# Mutating a minibinder against a UBA domain-containing protein

The starting design was a helical minibinder of 92 residues, modelled against a UBA domain-containing protein from leotiomyceta.

Target sequence: MSQSVLDQLLEMGFDKQRAQLAVKKSDGLPDAMDWLEKNQDTDLEELLAEEEAGPSVSKVEGDVVAMSLVCNECNKKFRSQREAEFHANKSGHSDFAESTEEIAPLTAEEKQQRLAELREKVKAKRANQAVVDKEEQKRNEVRFVFWNNLIF

Starting binder sequence: SEDAEELKYLLLLMSRVLFKQARKTGGGPLPENTQKFTKAILKRIVYLARKRGVDVDRLRRAYDEFIEKAKKGFSEEEVFLFMFTMFKIIYN

The two are predicted to dock like this:
């Protein structure tokens, strides 16, 4: 019978955490679908960074104790595979190893710095998306009028 | 009705997504993430179209044929023809 928007998104095959964010950020299934499309290439960590209203940074990558990765070419250490991949893309280094050495927890200032960096990254992605989406939306409006006239 | 409005919205969303990718790739293959997203849209379109008495097997076949070609590369013209086929099946 009646289904919640969240249940509908899950039946469509969307990730639960992303679907929950979409429902929180939107009003109804169409709005949630639009949100999901615009954020499909944004990591969940980056999306959670935008939830700045949250008082704790405990879910920031630096609060999670995990095995570190080290770049054998420059000896920099990374907390996740994603950080190592970013380094590889920027530096061209590709020789990584797992390290048994735990990385010290981030200070409050380091957590704020990392959070600000994640928010800036998301902001830049959205600015580029907005330009592209605005242009395609205009073209799609023309298509909609054409198809609507053919059918109706 | 709310279902009719949602169905139109979903069709236009699929159209917008596919045309954006056609322009972005310039004749290249449809990205995997876009394939997954449009498949999710299709599941909802099929659900709503079935309630209208539409032959949803034709919708699925049209989608599958488009996707199999698009994995190897696709153009804006191919997106237009595919979306027009979807509209015809649903409304005609």
């Amino acid at each position: 019978m009646s289904q919640s928007v969240l249940d509908q998104l899950l039946e469509m095959g969307f990730d639960k955490q992303r679907a929950q964010l979409a429902v929180k950020k939107s009003d109804g299934l169409p709005d949630a679908m639009d949100w999901l499309e615009k954020n499909q290439d944004t990591d969940l960590e980056e999306l959670l960074a935008e939830e700045e209203a949250g008082p704790s940074v405990s879910k920031v990558e630096g609060d999670v104790v995990a095995m570190s990765l080290v770049c054998n070419e420059c000896n920099k250490k990374f907390r996740s595979q994603r950080e190592a991949e970013f380094h590889a893309n920027k530096s061209g280094h590709s020789d990584f190893a797992e390290s048994t050495e735990e990385i010290a927890p981030l200070t409050a200032e380091e957590k704020q710095q990392r959070l600000a960096e994640l928010r800036e990254k998301v902001k830049a992605k959205r600015a580029n998306q907005a330009v592209v989406d605005k242009e395609e939306q205009k073209r799609n409006e023309v298509r909609f009028v054409f198809w609507n006239n053919l059918i109706f | 009705s709310e279902d009719a409005e949602e169905l139109k919205y979903l069709l236009l969303l699929m159209s917008r997504v596919l045309f954006k990718q056609a322009r972005k790739t310039g004749g290249g293959p449809l990205p995997e993430n876009t394939q997954k997203f449009t498949k999710a849209i299709l599941k909802r379109i099929v659900y709503l179209a079935r309630k209208r008495g539409v032959d949803v097997d034709r919708l699925r076949r049209a989608y599958d044929e488009f996707i199999e070609k698009a994995k190897k590369g696709f153009s804006e013209e191919e997106v237009f023809l595919f979306m027009f086929t979807m509209f015809k099946i649903i409304y005609n």

Binder helix 1 lay across two stretches of the target, Pro30 to Glu37 and Val132 to Phe144. Helix 2 covered target Met12 and Phe14, while helix 4 gathered nonpolar side chains around target Trp147. All structures and binding effects were computed rather than measured, and may be mistaken.

Each mutation was made in the reference, meaning the best binder so far.

## Leu13 to Ile

Leu13 to Ile was computed to be negative for binding. In helix 1, leucine had rested on target Met33, whereas isoleucine met target Asp34. Binder Glu6 and Leu11 gained packing, but binder Arg16 came near the like charge of target Lys38. Leaving a nonpolar partner probably contributed to the setback.

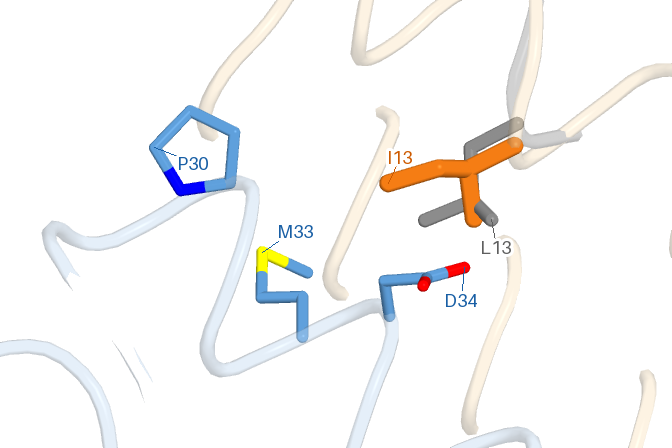
Leu13 to Ile, with the old side chain gray, the new one orange, and target Pro30, Met33 and Asp34 blue. Here and below, any dashes link polar atoms that lie close in one sampled model; some don't hold up in repeat predictions, and the text doesn't count them.

## Lys20 to His

Swapped into the reference, Lys20 to His severely impaired predicted binding. This helix 1 lysine had formed salt bridges with target Glu37 and Asp133 and lain against target Val132. The variant could not be placed reliably. Histidine, shorter and mostly uncharged, presumably could not span those acids.

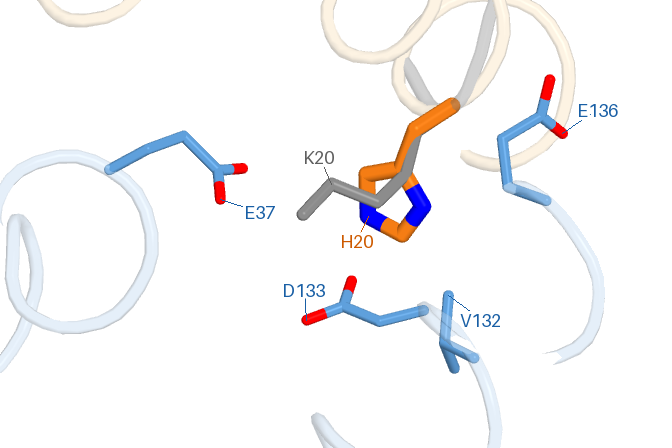
Lys20 to His, overlaid on the reference pose, with target Glu37, Val132, Asp133 and Glu136.

## Ala40 to Thr

The Ala40 to Thr variant had lower predicted affinity than the reference. Both side chains reached from helix 2 to target Met12 and Phe14, so the contacts left the result unexplained. Threonine's hydroxyl may have suited this nonpolar patch poorly.

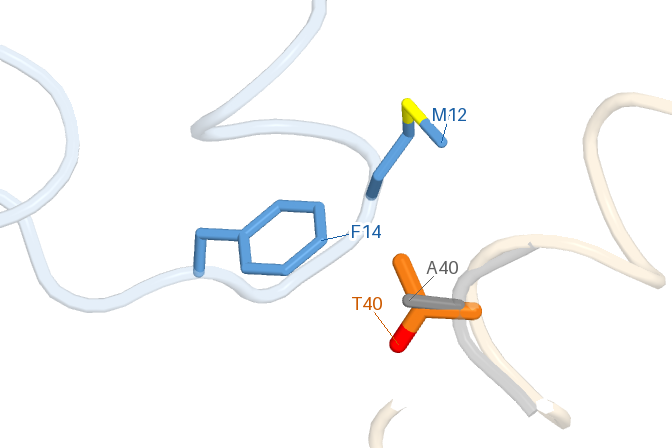
Ala40 to Thr beside target Met12 and Phe14.

## Lys20 to Glu

Lys20 to Glu brought a large loss in modelled complex formation. Where lysine had paired with target Glu37 and Asp133, no dependable arrangement now emerged. The reversed charge probably turned attraction into repulsion.

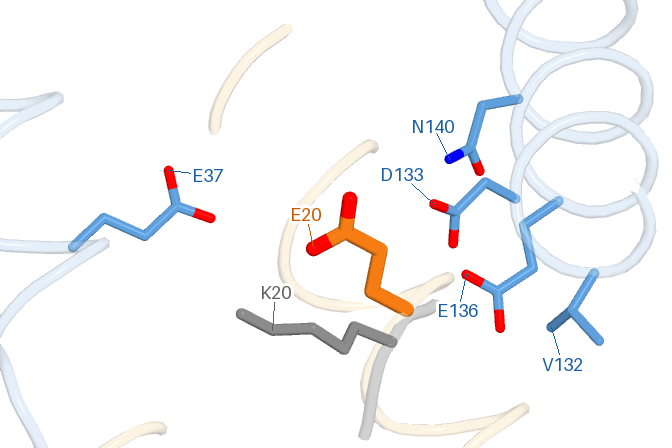
Lys20 to Glu with target Glu37, Val132, Asp133, Glu136 and Asn140.

## Phe80 to Val

Phe80 to Val was predicted to destabilize binding. The helix 4 ring had covered target Phe146 and Trp147, but valine only grazed the tryptophan. Binder Arg23 gained a salt bridge to target Glu136 while nearing the like charge of target Arg143. Valine was probably too small for this aromatic surface.

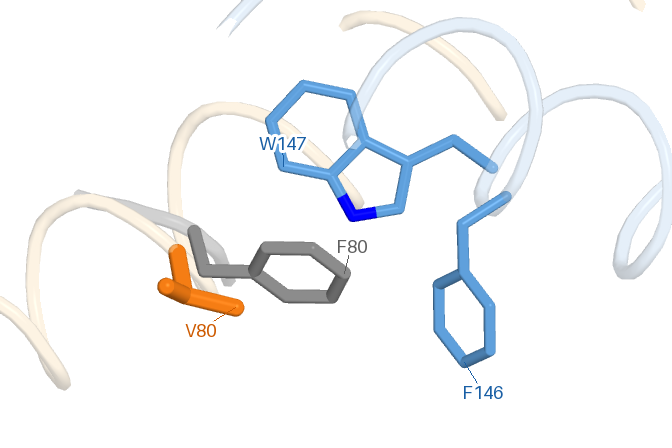
Phe80 to Val beside target Phe146 and Trp147.

## Leu13 to Val

According to the model, Leu13 to Val decreased binding. Valine lost target Met33 and found no lasting partner, although binder Arg16 gained packing against target Asn140. Valine and isoleucine both branch next to the backbone, which suggested that leucine's shape mattered beyond its hydrophobicity.

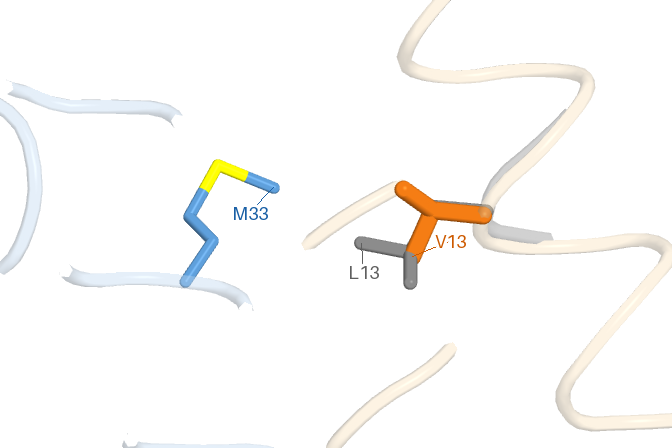
Leu13 to Val with target Met33.

## Leu12 to Phe

Computed against the reference, Leu12 to Phe was positive for binding. In helix 1, leucine had touched target Phe144 and made a backbone hydrogen bond to target Asn140. Phenylalanine kept these and spread over target Gln137, Asn140 and Glu141, while binder Leu11 also reached target Phe144. The broad ring seemed to cover the target helix more fully. This variant became the reference.

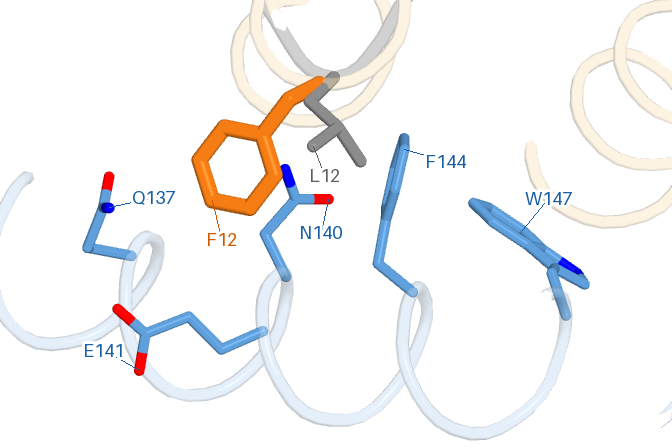
Leu12 to Phe with target Gln137, Asn140, Glu141, Phe144 and Trp147.

## Phe12 to Tyr

Introduced into the new reference, Phe12 to Tyr impaired predicted binding. Tyrosine retained target Asn140 and Phe144 but let go of Gln137 and Glu141. Binder Arg16 lost its hydrogen bond to target Gln137, though binder Phe84 picked up target Ile151. The added hydroxyl may have displaced the ring, and Phe12 stayed.

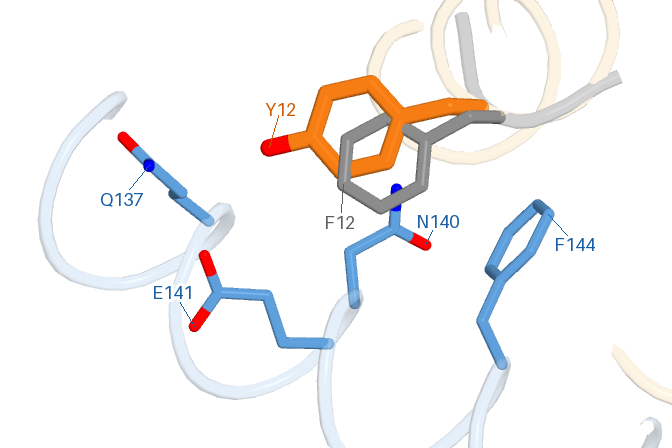
Phe12 to Tyr with target Gln137, Asn140, Glu141 and Phe144.

## Thr34 to Arg

With Thr34 to Arg, expected affinity was higher. The helix 2 threonine had scarcely reached target Gln40, whereas arginine lay against it and formed a salt bridge with target Asp41. Length and positive charge plausibly explained the gain. Elsewhere, binder Leu13 met target Glu37, and binder Ser15 left target Trp147. Arg34 was carried forward with Phe12.

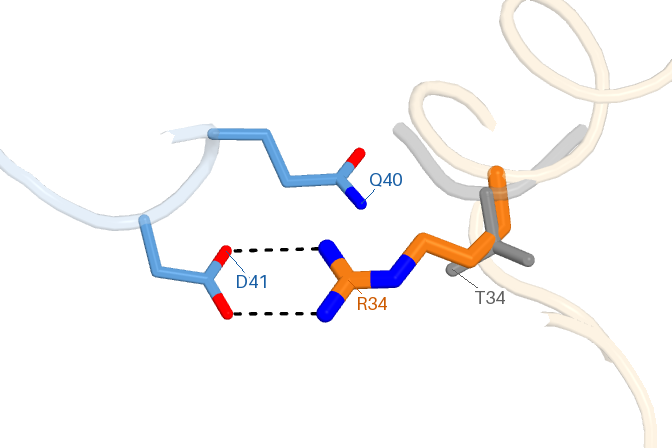
Thr34 to Arg beside target Gln40 and Asp41.

## Phe87 to Asp

The predicted consequence of Phe87 to Asp was a steep loss of binding. The helix 4 ring had nestled against target Phe144, Trp147 and Ile151, and the variant gave no trustworthy complex. A small charged group would be costly to strip of water against so hydrophobic a surface.

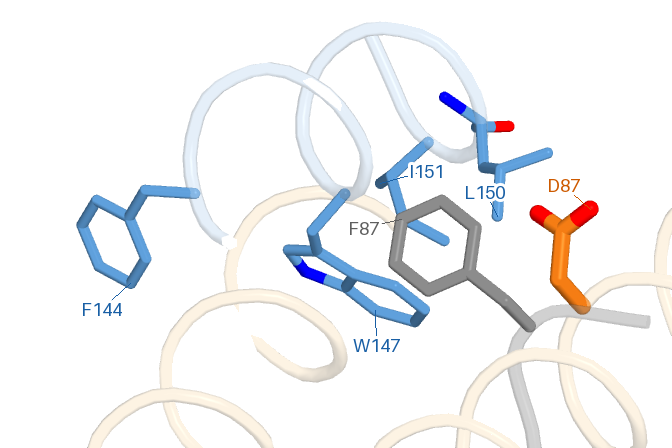
Phe87 to Asp with target Phe144, Trp147, Leu150 and Ile151.

## Lys8 to Phe

Lys8 to Phe was strongly destabilizing for the modelled complex. The helix 1 lysine had only brushed target Phe144, yet the variant's position on the target became uncertain. So marginal a contact did not explain so large an effect.

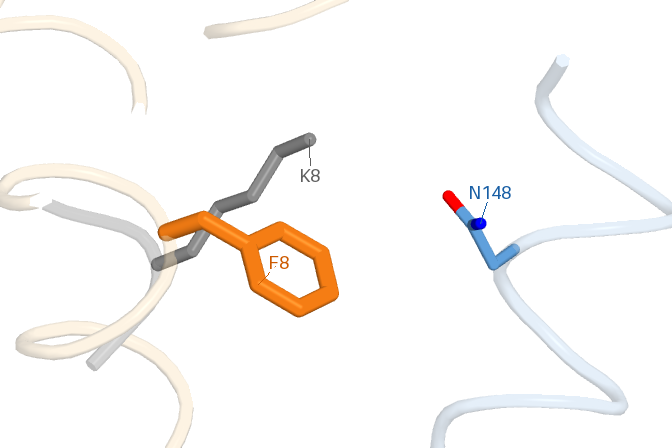
Lys8 to Phe with target Asn148.

## Phe19 to Lys

In the model, Phe19 to Lys greatly decreased binding. The helix 1 ring had leaned on target Arg143, and no convincing binding mode remained. An aromatic face can interact favorably with arginine, whereas lysine was probably repelled by it.

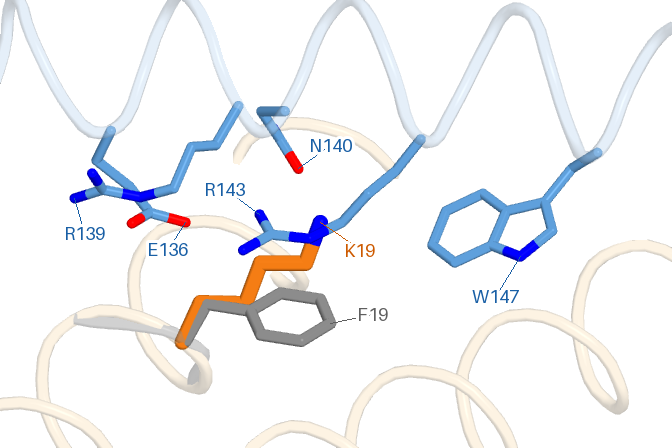
Phe19 to Lys, overlaid on the reference pose, with target Glu136, Arg139, Asn140, Arg143 and Trp147.

## Glu6 to Met

Glu6 to Met came out positive for computed binding. Early in helix 1, glutamate had touched target Pro30, and methionine reached target Leu29 as well. A flexible nonpolar chain likely suited these residues better than an acid did.

Binder Tyr9 gained packing on target Asp34, and binder Arg16 no longer sat near the like charge of target Lys38, though binder Leu10 and Ile41 lost target Met33. Met6 joined Phe12 and Arg34 in the reference.

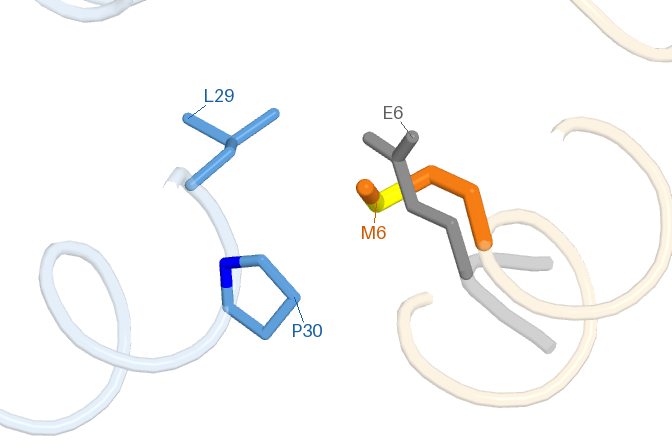
Glu6 to Met beside target Leu29 and Pro30.

## Ser15 to Trp

Placed in this reference, Ser15 to Trp sharply impaired predicted binding. The helix 1 serine had hydrogen-bonded to target Asn140 and touched Phe144, while tryptophan merely skimmed target Arg143. Binder Tyr9, Leu11 and Phe12 lost packing on target Asp34, Phe144 and Gln137, respectively, suggesting that the bulky ring unseated the helix.

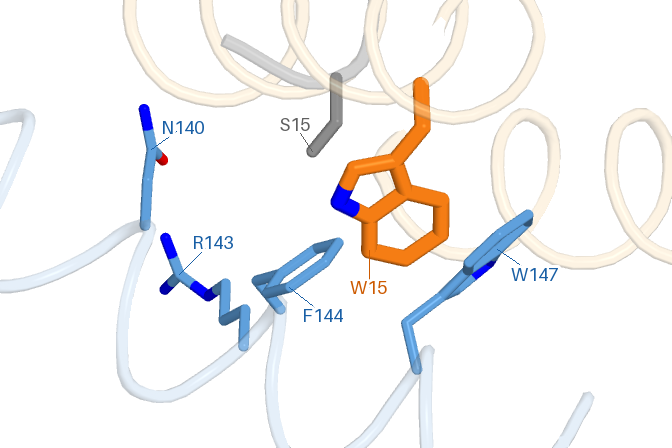
Ser15 to Trp with target Asn140, Arg143, Phe144 and Trp147.

## Lys20 to Ile

The Lys20 to Ile variant's predicted affinity was far below the reference's. Salt bridges to target Glu37 and Asp133 gave way to faint contact with target Glu37, Glu136 and Asn140. Binder Tyr9, Leu11 and Phe12 again lost packing. Neither a new salt bridge from binder Glu76 to target Arg143 nor packing of binder Arg44 on target Gln8 compensated. As with histidine and glutamate, the missing long, positive side chain was the likely cause.

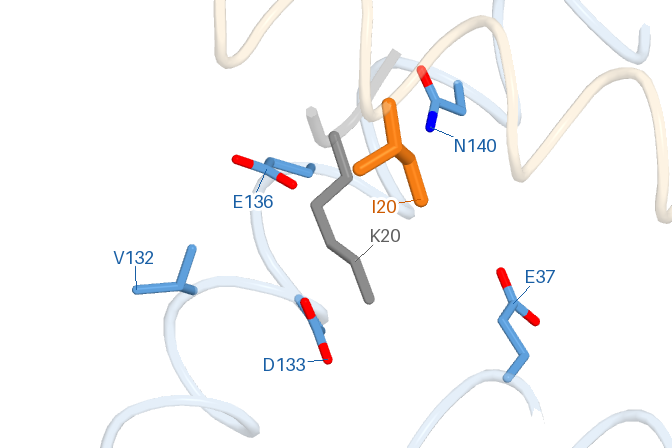
Lys20 to Ile with target Glu37, Val132, Asp133, Glu136 and Asn140.

## Arg44 to Leu

Arg44 to Leu caused a large loss in computed binding. Leucine preserved this helix 2 position's contact with target Met12 but not its hydrogen bond to target Gln8. Binder Tyr9 also lost its hydrogen bond and packing with target Asp34, while binder Leu10 regained target Met33. The lost polar contacts may have outweighed that packing.

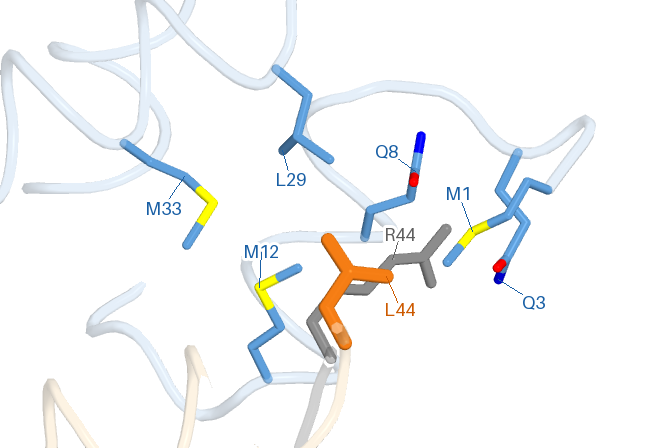
Arg44 to Leu with target residues including Gln8, Met12, Leu29 and Met33.

## The resulting design

The best design combined Glu6 to Met, Leu12 to Phe and Thr34 to Arg. It was predicted to bind far better than the start, and its interface was modelled with confidence.

Final binder sequence: SEDAEMLKYLLFLMSRVLFKQARKTGGGPLPENRQKFTKAILKRIVYLARKRGVDVDRLRRAYDEFIEKAKKGFSEEEVFLFMFTMFKIIYN

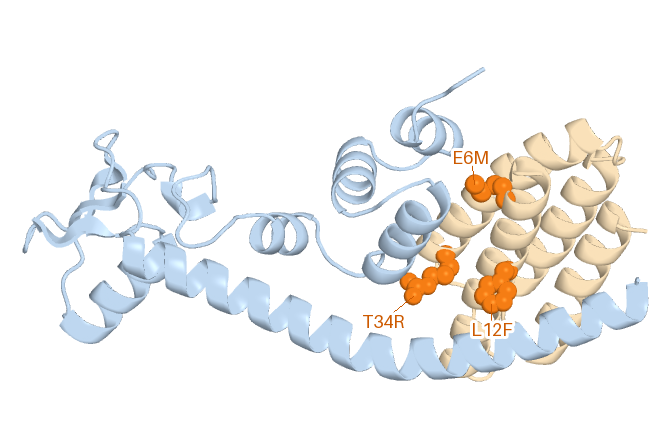
The final complex, with the target pale blue, the binder pale orange, and side chains differing from the start as orange spheres.

## What the target asked of a binder

On binder helix 1, the predictions favored nonpolar side chains of particular shapes: Met6 against target Leu29 and Pro30, Phe12 along target Gln137 to Phe144, Leu13 on target Met33, and Phe19 on target Arg143. They also favored a small, polar Ser15 at target Asn140 and a long, positive Lys20 between target Glu37 and Asp133.

On helix 2, they preferred Arg34 for target Asp41, Arg44 for target Gln8, and a compact Ala40. On helix 4, they preferred the aromatic Phe80 and Phe87 around target Trp147.

The binder changes they argued against were removing the positive charge at 20 or 44, replacing the rings at 19 or 87 with charges, and shrinking 80. Also disfavored were beta-branched residues at 13 or 40, a ring hydroxyl at 12, and bulky aromatics at 8 or 15.